# A nanobody against a DUF306 domain-containing protein

The target is a DUF306 domain-containing protein from Branchiibius.

Target sequence: MTDGFKPYEEPTADVVGALNGRSFVSSTVTGHDLVADSSISLSFEDGRLAARPGCNNYSGPVAVTDGKIAWSGPAISTRMACSEELMAQDDWFSQLLTDGAELSVGDNALTLTAGDVTLEFSELQPQDEV

Starting nanobody, numbered sequentially along the chain: EVQLLESGGGLVQPGGSLRLSCAASGRISSSLRMAWFRQAPGKERELVSEIARGSPIRYADSVKGRFTISRDNSKNTLYLQMNSLKPEDTAVYYCNALAWVRGELGDYWGQGTLVTVSS

Folding the sequences together gives this model.
């Protein structure tokens, strides 16, 4: 009887690979208040995430372990100045991914859950590009 | 790889207009964000306007109602229409793009174009 450790056998590629080429924007956030009229954007490519939680863009490799997505290496960021509230939102979201969040991926949706916080995202279609 | 080249800067009187262009090599339609920044002498570089995926177009408060950002994908060109120009708009204007290149997010900048608003 194998009692299982499969904590890191086929690590990141299957789940993160399914996200490659896809982009999402926050739709409903509970357990935390986003700055008014702001949103969180996510873009996945080749095992990396680029996130815009409010002000700056953060990018780095990500991995999913035991159903949780987290930064798996250093994330680098742009250095724009925005309001203190948006900059704090950046820090909050980047820390959430440093700690790890439960990941659920739907057909056109993505959900992150961390403690009492739930972030629901809707997928962006190709024609939503700027 | 994305390369950005600005043009359209110059000397203009207060109240005048200019249109800046940023020609991109590569596919700007795949970018996450394209933006105009400016830097006045002795000041930090600041965001003027941006187009970002999944977000409404954003403008700095100091330019709202006077500046309009737009993009022409058929020409791989980002524009900034600048109306009702004021002396405080004097700066070097930079085009900026964030885009995926071979699985990495690149942060690309042009060399800048000088705008001088003076009577």
């Amino acid at each position: 009887m194998t009692d299982g450790f499969k904590p890191y056998e086929e690590p990141t590629a299957d789940v993160v690979g399914a996200l490659n080429g896809r982009s999402f924007v926050s739709s409903t956030v509970t357990g935390h208040d986003l700055v008014a009229d702001s949103s969180i954007s996510l873009s996945f490519e080749d095992g990396r995430l680029a996130a815009r939680p409010g002000c700056n863009n953060y990018s780095g490799p990500v991995a999913v372990t035991d159903g949780k997505i987290a930064w798996s290496g250093p994330a680098i960021s742009t250095r724009m100045a925005c309001s203190e509230e948006l900059m704090a939102q950046d820090d909050w979201f980047s820390q959430l991914l440093t700690d790890g969040a439960e990941l659920s991926v739907g057909d056109n949706a993505l959900t992150l859950t961390a403690g009492d916080v739930t972030l629901e995202f809707s997928e962006l279609q190709p024609q939503d590009e700027v | 790889e994305v390369q950005l080249l600005e043009s359209g800067g110059g000397l203009v009187q207060p109240g005048g207009s200019l249109r800046l262009s940023c020609a991109a090599s590569g596919r700007i339609s795949s970018s996450l964000r394209m933006a105009w920044f400016r830097q006045a002498p002795g000041k930090e570089r600041e965001l003027v306007s941006e187009i970002a995926r999944g977000s409404p177009i954003r403008y700095a408060d100091s330019v709202k109602g006077r500046f309009t950002i737009s993009r022409d994908n058929s020409k791989n060109t980002l524009y900034l229409q600048m109306n009702s120009l004021k002396p405080e708009d004097t700066a070097v204007y930079y085009c900026n793009a964030l885009a995926w290149v071979r699985g990495e997010l690149g942060d690309y900048w042009g060399q800048g174009t000088l705008v001088t608003v003076s009577s």

All structures here are computed, and every effect on binding is judged from those models rather than measured.

## CDR3 and the target's strands

Step 1 changes the binder's Leu98 to Trp, which is predicted to hurt binding badly. Leu98, in CDR3, rests against target Asn57 and Thr78, whereas the Trp variant has no reliable docked arrangement. The indole ring is probably too bulky for the space that leucine fills. The starting design stays.

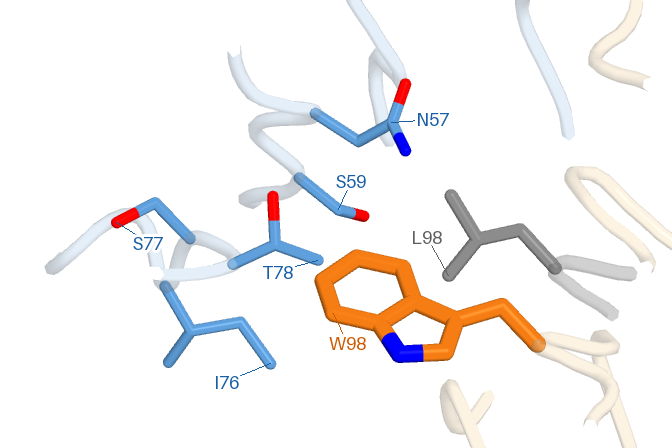
Leu98 to Trp near target Asn57 and Thr78, with the old side chain gray, the new one orange and target residues blue. Each close-up shows one of several predicted models, with close polar atoms joined by dashes; some don't hold up in repeat predictions, and the text doesn't count them.

In step 2, the grip of the Leu105 to Ala variant is predicted to loosen sharply. This CDR3 leucine lies against target Ala50 and Ser59, and without it the model cannot place the binder with confidence. Both target residues are small, so a long nonpolar side chain may be needed to reach them. Leu105 is kept.

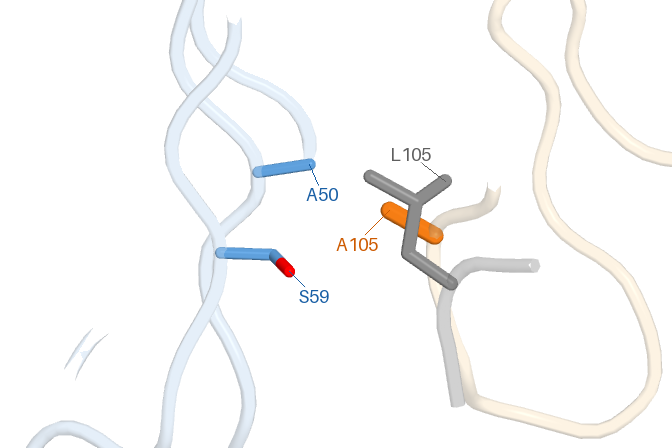
Leu105 to Ala beside target Ala50 and Ser59.

## CDR2 and CDR3 side chains

If the binder takes on Ile51 to Tyr, as in step 3, its engagement with the target is expected to be enhanced. Ile51, in CDR2, touches the target's last residue, Val130, while the tyrosine makes no consistent contact in this model. Farther away, the binder's Glu104 now lies against target Arg48 and forms a salt bridge with it. The benefit may be indirect, through a shift in how the binder sits. This variant becomes the best design so far.

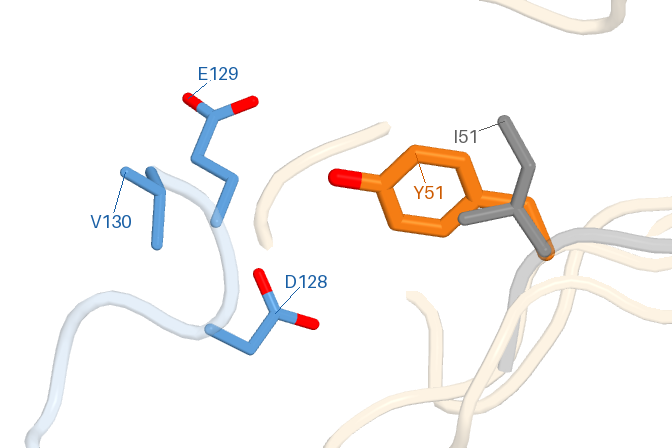
Ile51 to Tyr near target Asp128, Glu129 and Val130.

In step 4, predicted binding after Ser55 to Gln together with Leu98 to Trp is much weaker. Previously, Ser55 in CDR2 hydrogen-bonds to target Arg52 and Leu98 meets target Asn57 and Thr78; now no dependable complex emerges. Trp98 is enough to cause such a loss in step 1, so this result says little about Gln55. Neither substitution is carried forward.

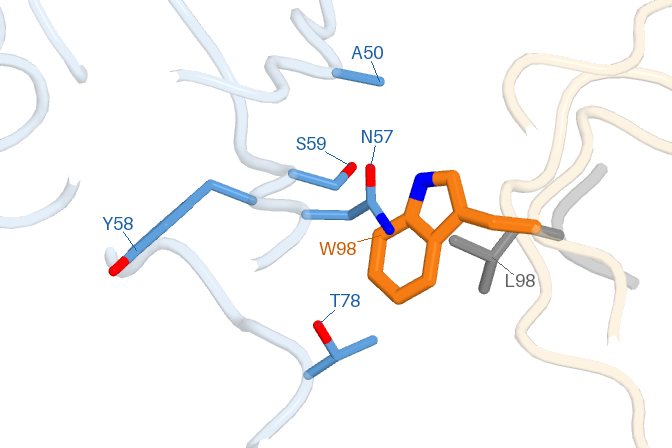
Leu98 to Trp near target Asn57, Tyr58 and Thr78.

When Ser55 to Phe is modeled in step 5, the complex is strongly destabilized. The binder's placement becomes uncertain. Phenylalanine cannot replace the serine's hydrogen bond to target Arg52, and its rigid ring probably suits this polar spot poorly. The substitution is dropped.

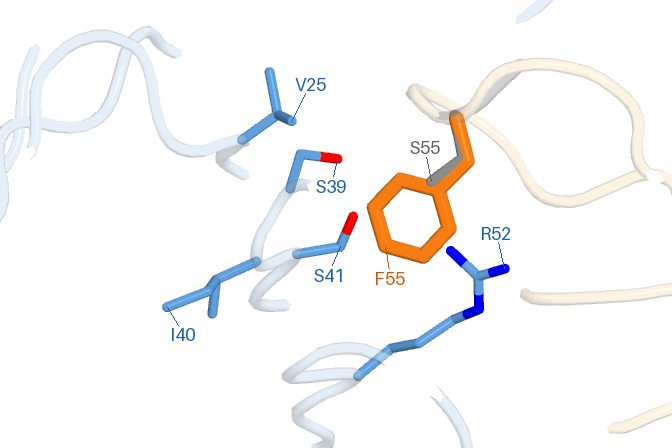
Ser55 to Phe, laid onto the earlier design's pose, near target Ser39, Ser41 and Arg52.

Step 6 makes Leu98 to Trp alone, now alongside Tyr51, and it is predicted to hurt binding severely. The leucine's fit against target Asn57 and Thr78 again gives way to an unsettled complex. Tyr51 apparently does not help the binder accommodate the larger ring, and Leu98 stays.

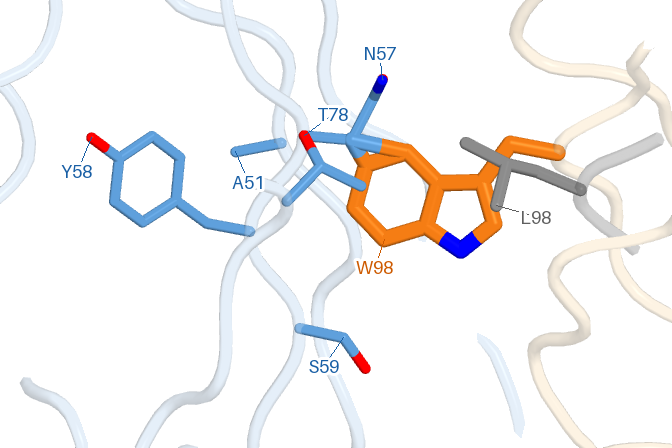
Leu98 to Trp among target Ala51, Asn57, Ser59 and Thr78.

## Around target Ser43 and Arg52

In step 7, the modeled grip of the Leu32 to Pro variant loosens greatly. Leu32, in CDR1, sits against target Ser43, and the proline variant finds no convincing placement. Proline has less reach, lacks a backbone NH and restricts the chain, so either lost packing or a distorted loop could be responsible. Leu32 is retained.

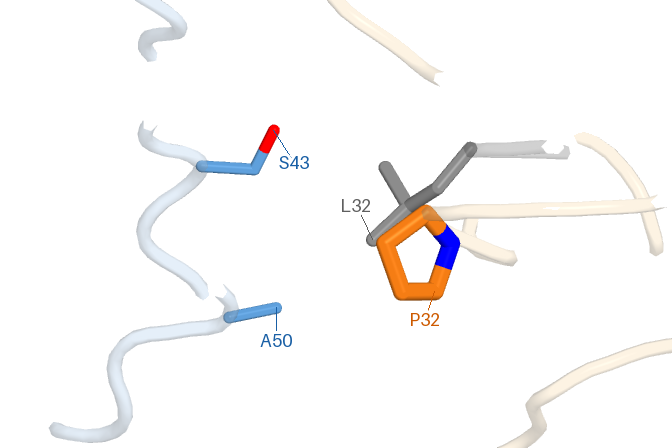
Leu32 to Pro near target Ser43 and Ala50.

If the binder takes on Glu50 to Gly, in step 8, its engagement is predicted to be severely impaired. Glu50, in CDR2, forms a salt bridge with target Arg52; with glycine, no trustworthy complex is found. The arginine loses its countercharge, and the added backbone flexibility may also cost something. Glu50 stays.

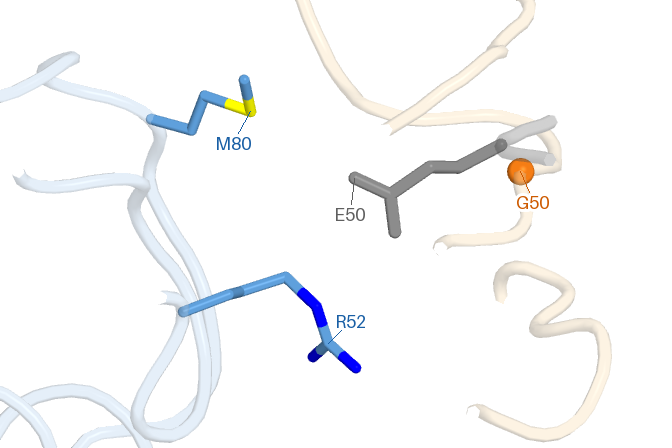
Glu50 to Gly near target Arg52 and Met80.

In step 9, computed binding after Ser30 to Arg and Ser55 to Gln is stronger. Ser30, in CDR1, has no lasting contact. Arg30 lies against target Gly21, hydrogen-bonds to target Ser23, Ser43 and the Phe44 backbone, and forms a salt bridge with target Glu45.

Gln55 keeps the serine's hydrogen bond to target Arg52, leans against that residue, and adds hydrogen bonds to target Ser39 and Ser41. Its flexible, amide-tipped chain can both donate and accept, which suits these polar partners. The binder's Arg53 and Leu105 also regain contact with target Leu124 and Ala50, respectively. This step cannot divide the credit between the substitutions, and both enter the best design so far.

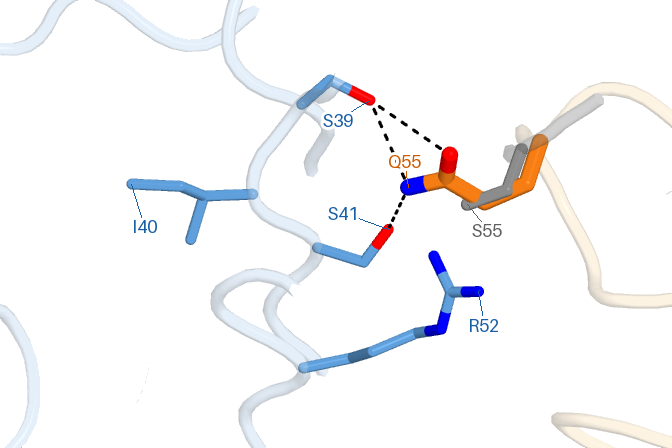
Ser55 to Gln among target Ser39, Ser41 and Arg52.

When Arg30 to Asn is modeled in step 10, the complex is essentially unaffected. Asn30 gives up the arginine's whole network, including the salt bridge to target Glu45, and only grazes target Gln127. Those contacts therefore seem dispensable, which suggests that Gln55 supplies much of the gain in step 9. An extensive set of contacts need not be an important one. With no clear improvement, Arg30 remains.

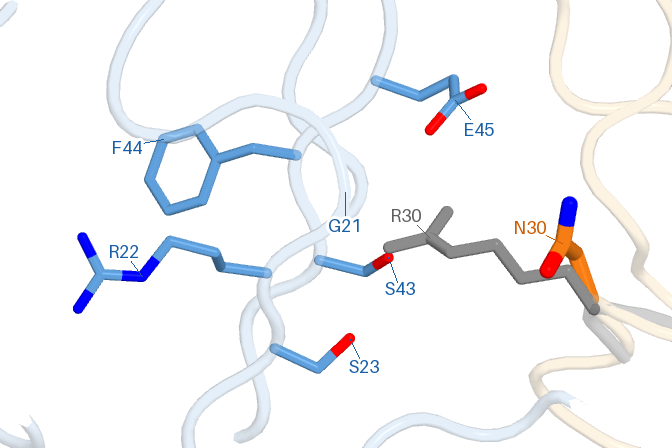
Arg30 to Asn near target Gly21, Ser23, Ser43 and Glu45.

In step 11, the Gln55 to Phe change is predicted to hurt binding greatly. Phenylalanine cannot make the hydrogen bonds to target Ser39, Ser41 and Arg52, and the docking becomes unreliable. Together with step 5, this suggests a need for polarity: both serine and the longer glutamine are accommodated here. Gln55 is kept.

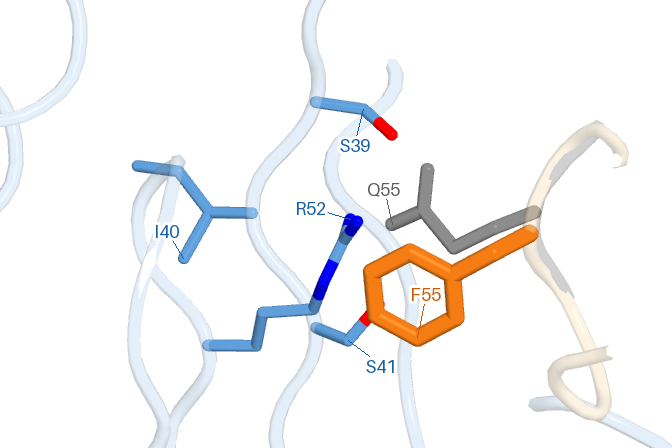
Gln55 to Phe, laid onto the earlier design's pose, beside target Ser39, Ser41 and Arg52.

In step 12, the grip of the Trp100 to Leu variant is expected to loosen drastically. Trp100, in CDR3, spreads across target Ser43, Glu45, Arg48, Leu49 and Ala50 and hydrogen-bonds to that serine. The leucine variant has no well-defined binding position. Leucine is also hydrophobic, but it offers neither the broad flat face nor the ring NH, and either could matter. Trp100 stays.

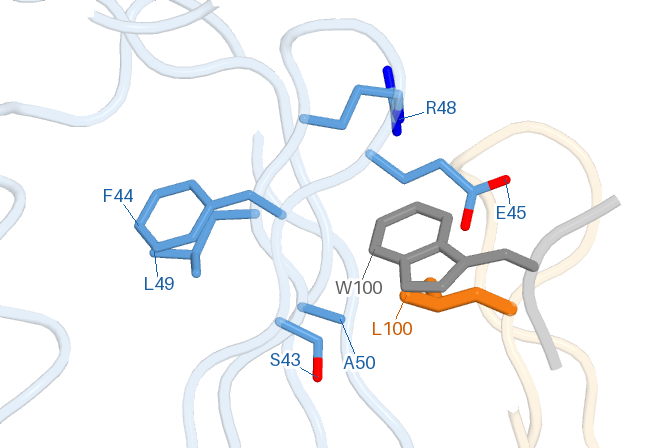
Trp100 to Leu over target Ser43, Glu45, Arg48, Leu49 and Ala50.

## The target's C-terminal segment and the Arg52 and Arg48 patches

If the binder takes on Arg53 to Lys and Arg102 to Gln, in step 13, its engagement is predicted to be impaired. Arg53, in CDR2, touches target Leu124 and hydrogen-bonds to target Ser23 and the Gln125 backbone. Lys53 loses those bonds and lies against target Leu124 and Glu129. Position 102, in CDR3, only brushes target Asp46 with either side chain. The contacts change more at position 53, but removing a positive charge near an aspartate could also matter, so the cause is unresolved. Neither substitution is kept.

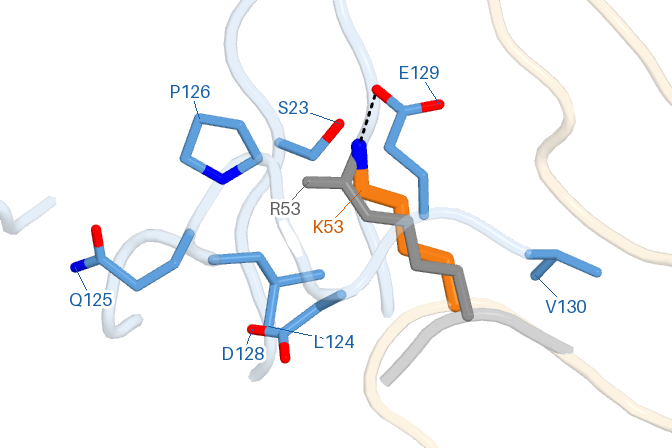
Arg53 to Lys near target Ser23, Leu124, Gln125 and Glu129.

In step 14, predicted binding after Arg58 to Gly is far weaker. Arg58, in CDR2, sits close to target Arg52, a pairing of like charges that looks unfavorable, but it also hydrogen-bonds to the backbone of target Gly54. With glycine the model no longer settles on a complex. Losing that bond, or making the binder's backbone more flexible, may outweigh any relief from repulsion. Arg58 is retained.

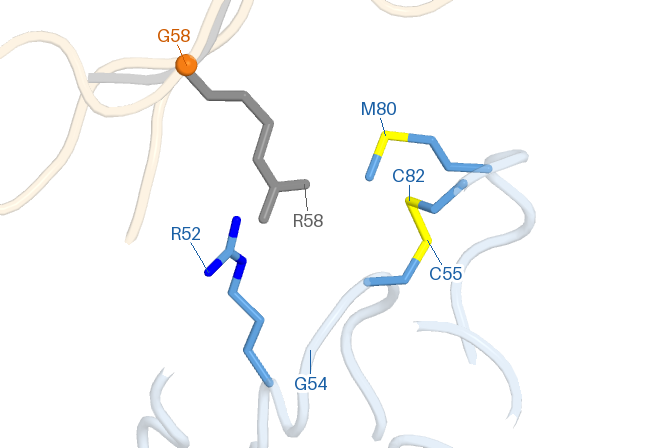
Arg58 to Gly, laid onto the earlier design's pose, near target Arg52 and Gly54.

When Trp100 to Phe and Arg102 to Gly are modeled together in step 15, the complex is heavily destabilized. No credible docking remains. Phenylalanine is aromatic, but it is smaller than tryptophan and cannot hydrogen-bond to target Ser43. Arg102 scarcely reaches target Asp46, so position 100 is the likelier cause, although a glycine could also unsettle CDR3. Both substitutions are discarded.

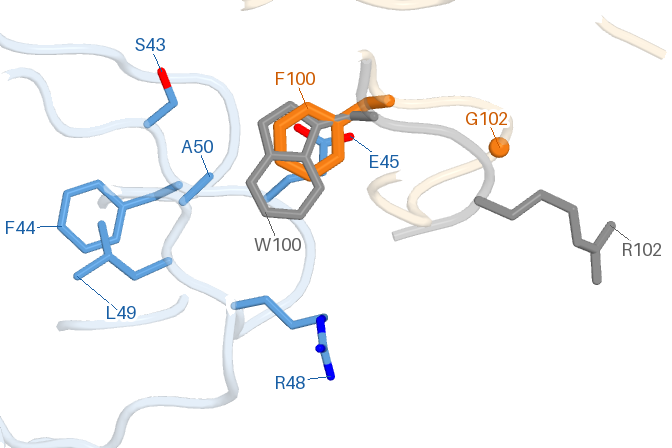
Trp100 to Phe and Arg102 to Gly, with target Ser43, Glu45, Arg48 and Ala50.

In step 16, the Arg53 to Leu change is predicted to help binding. Leucine gives up the hydrogen bonds to target Ser23 and Gln125 and instead nestles against target Ser23, Ser41, Leu124 and Glu129. Close nonpolar packing appears to suit this site better than a long, charged side chain, so the lost hydrogen bonds alone are a poor explanation for step 13.

Elsewhere, the binder's Arg30 gains a salt bridge to target Glu129. Its framework residues Phe37 and Leu47 lose contact with target Met80, and Gln55 loses its bond to target Ser41. Despite these losses, the Leu53 variant becomes the best design so far.

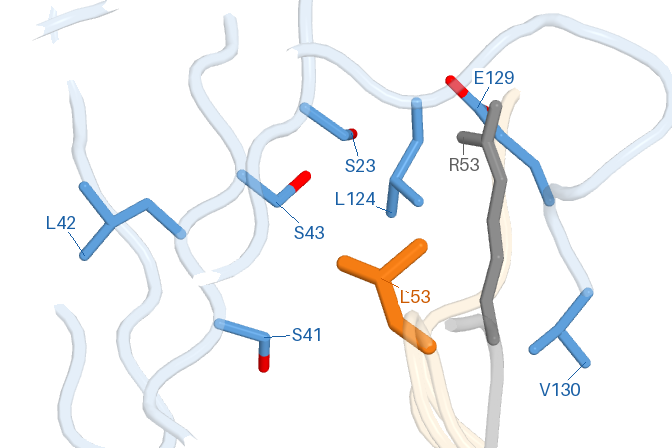
Arg53 to Leu among target Ser23, Ser41, Leu124 and Glu129.

In step 17, the grip of the variant with Trp100 to Glu and Glu104 to Tyr is predicted to loosen dramatically. The binder can no longer be positioned reliably. Glu100 replaces the broad ring with a negative charge near target Glu45, while Tyr104 removes the CDR3 salt bridge to target Arg48. Either could be damaging, and neither is carried forward.

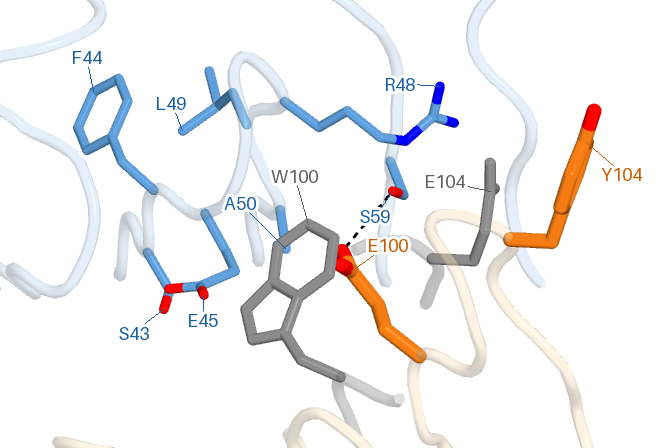
Trp100 to Glu and Glu104 to Tyr near target Ser43, Glu45, Arg48 and Ala50.

## The whole interface

The best design overall comes from step 16 and carries Ser30 to Arg, Ile51 to Tyr, Arg53 to Leu and Ser55 to Gln. It is predicted to bind far better than the starting nanobody, with a confidently modeled interface.

Final sequence: EVQLLESGGGLVQPGGSLRLSCAASGRISRSLRMAWFRQAPGKERELVSEYALGQPIRYADSVKGRFTISRDNSKNTLYLQMNSLKPEDTAVYYCNALAWVRGELGDYWGQGTLVTVSS

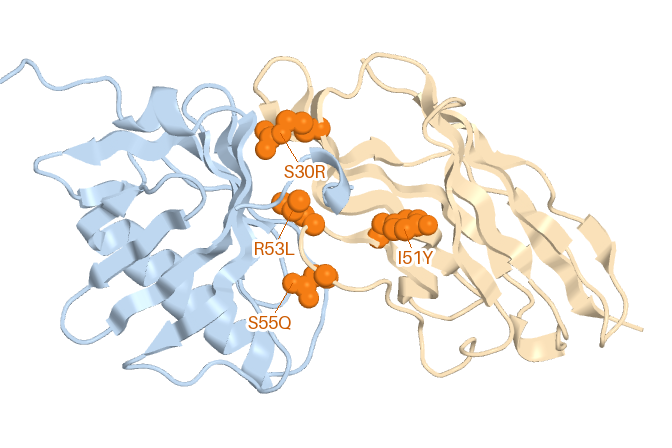
The final complex, with the target pale blue, the binder pale orange and side chains that differ from the start shown as orange spheres.

The predictions favor a CDR3 with Trp100 covering the target surface from Ser43 to Ala50, flanked by Leu98 against target Asn57 and Leu105 against target Ala50 and Ser59. In CDR1, they favor keeping Leu32 against target Ser43. They also favor acidic partners for the target's arginines: Glu50 for Arg52 and, less certainly because it is never changed alone, Glu104 for Arg48.

In CDR2, the models prefer nonpolar Leu53 beside target Leu124 and a polar side chain at position 55, where glutamine bonds to target Ser39 in the final complex. They also prefer Tyr51, which ends up against target Val130. Position 30 is more tolerant, accepting arginine or asparagine about equally.

The predictions argue against tryptophan at binder position 98, alanine at 105, phenylalanine at 55, proline at 32, and glycine at 50 or 58, even though Arg58 lies near a like charge. Every variant that replaces Trp100 is also predicted to bind far more weakly, so the models favor leaving it in place.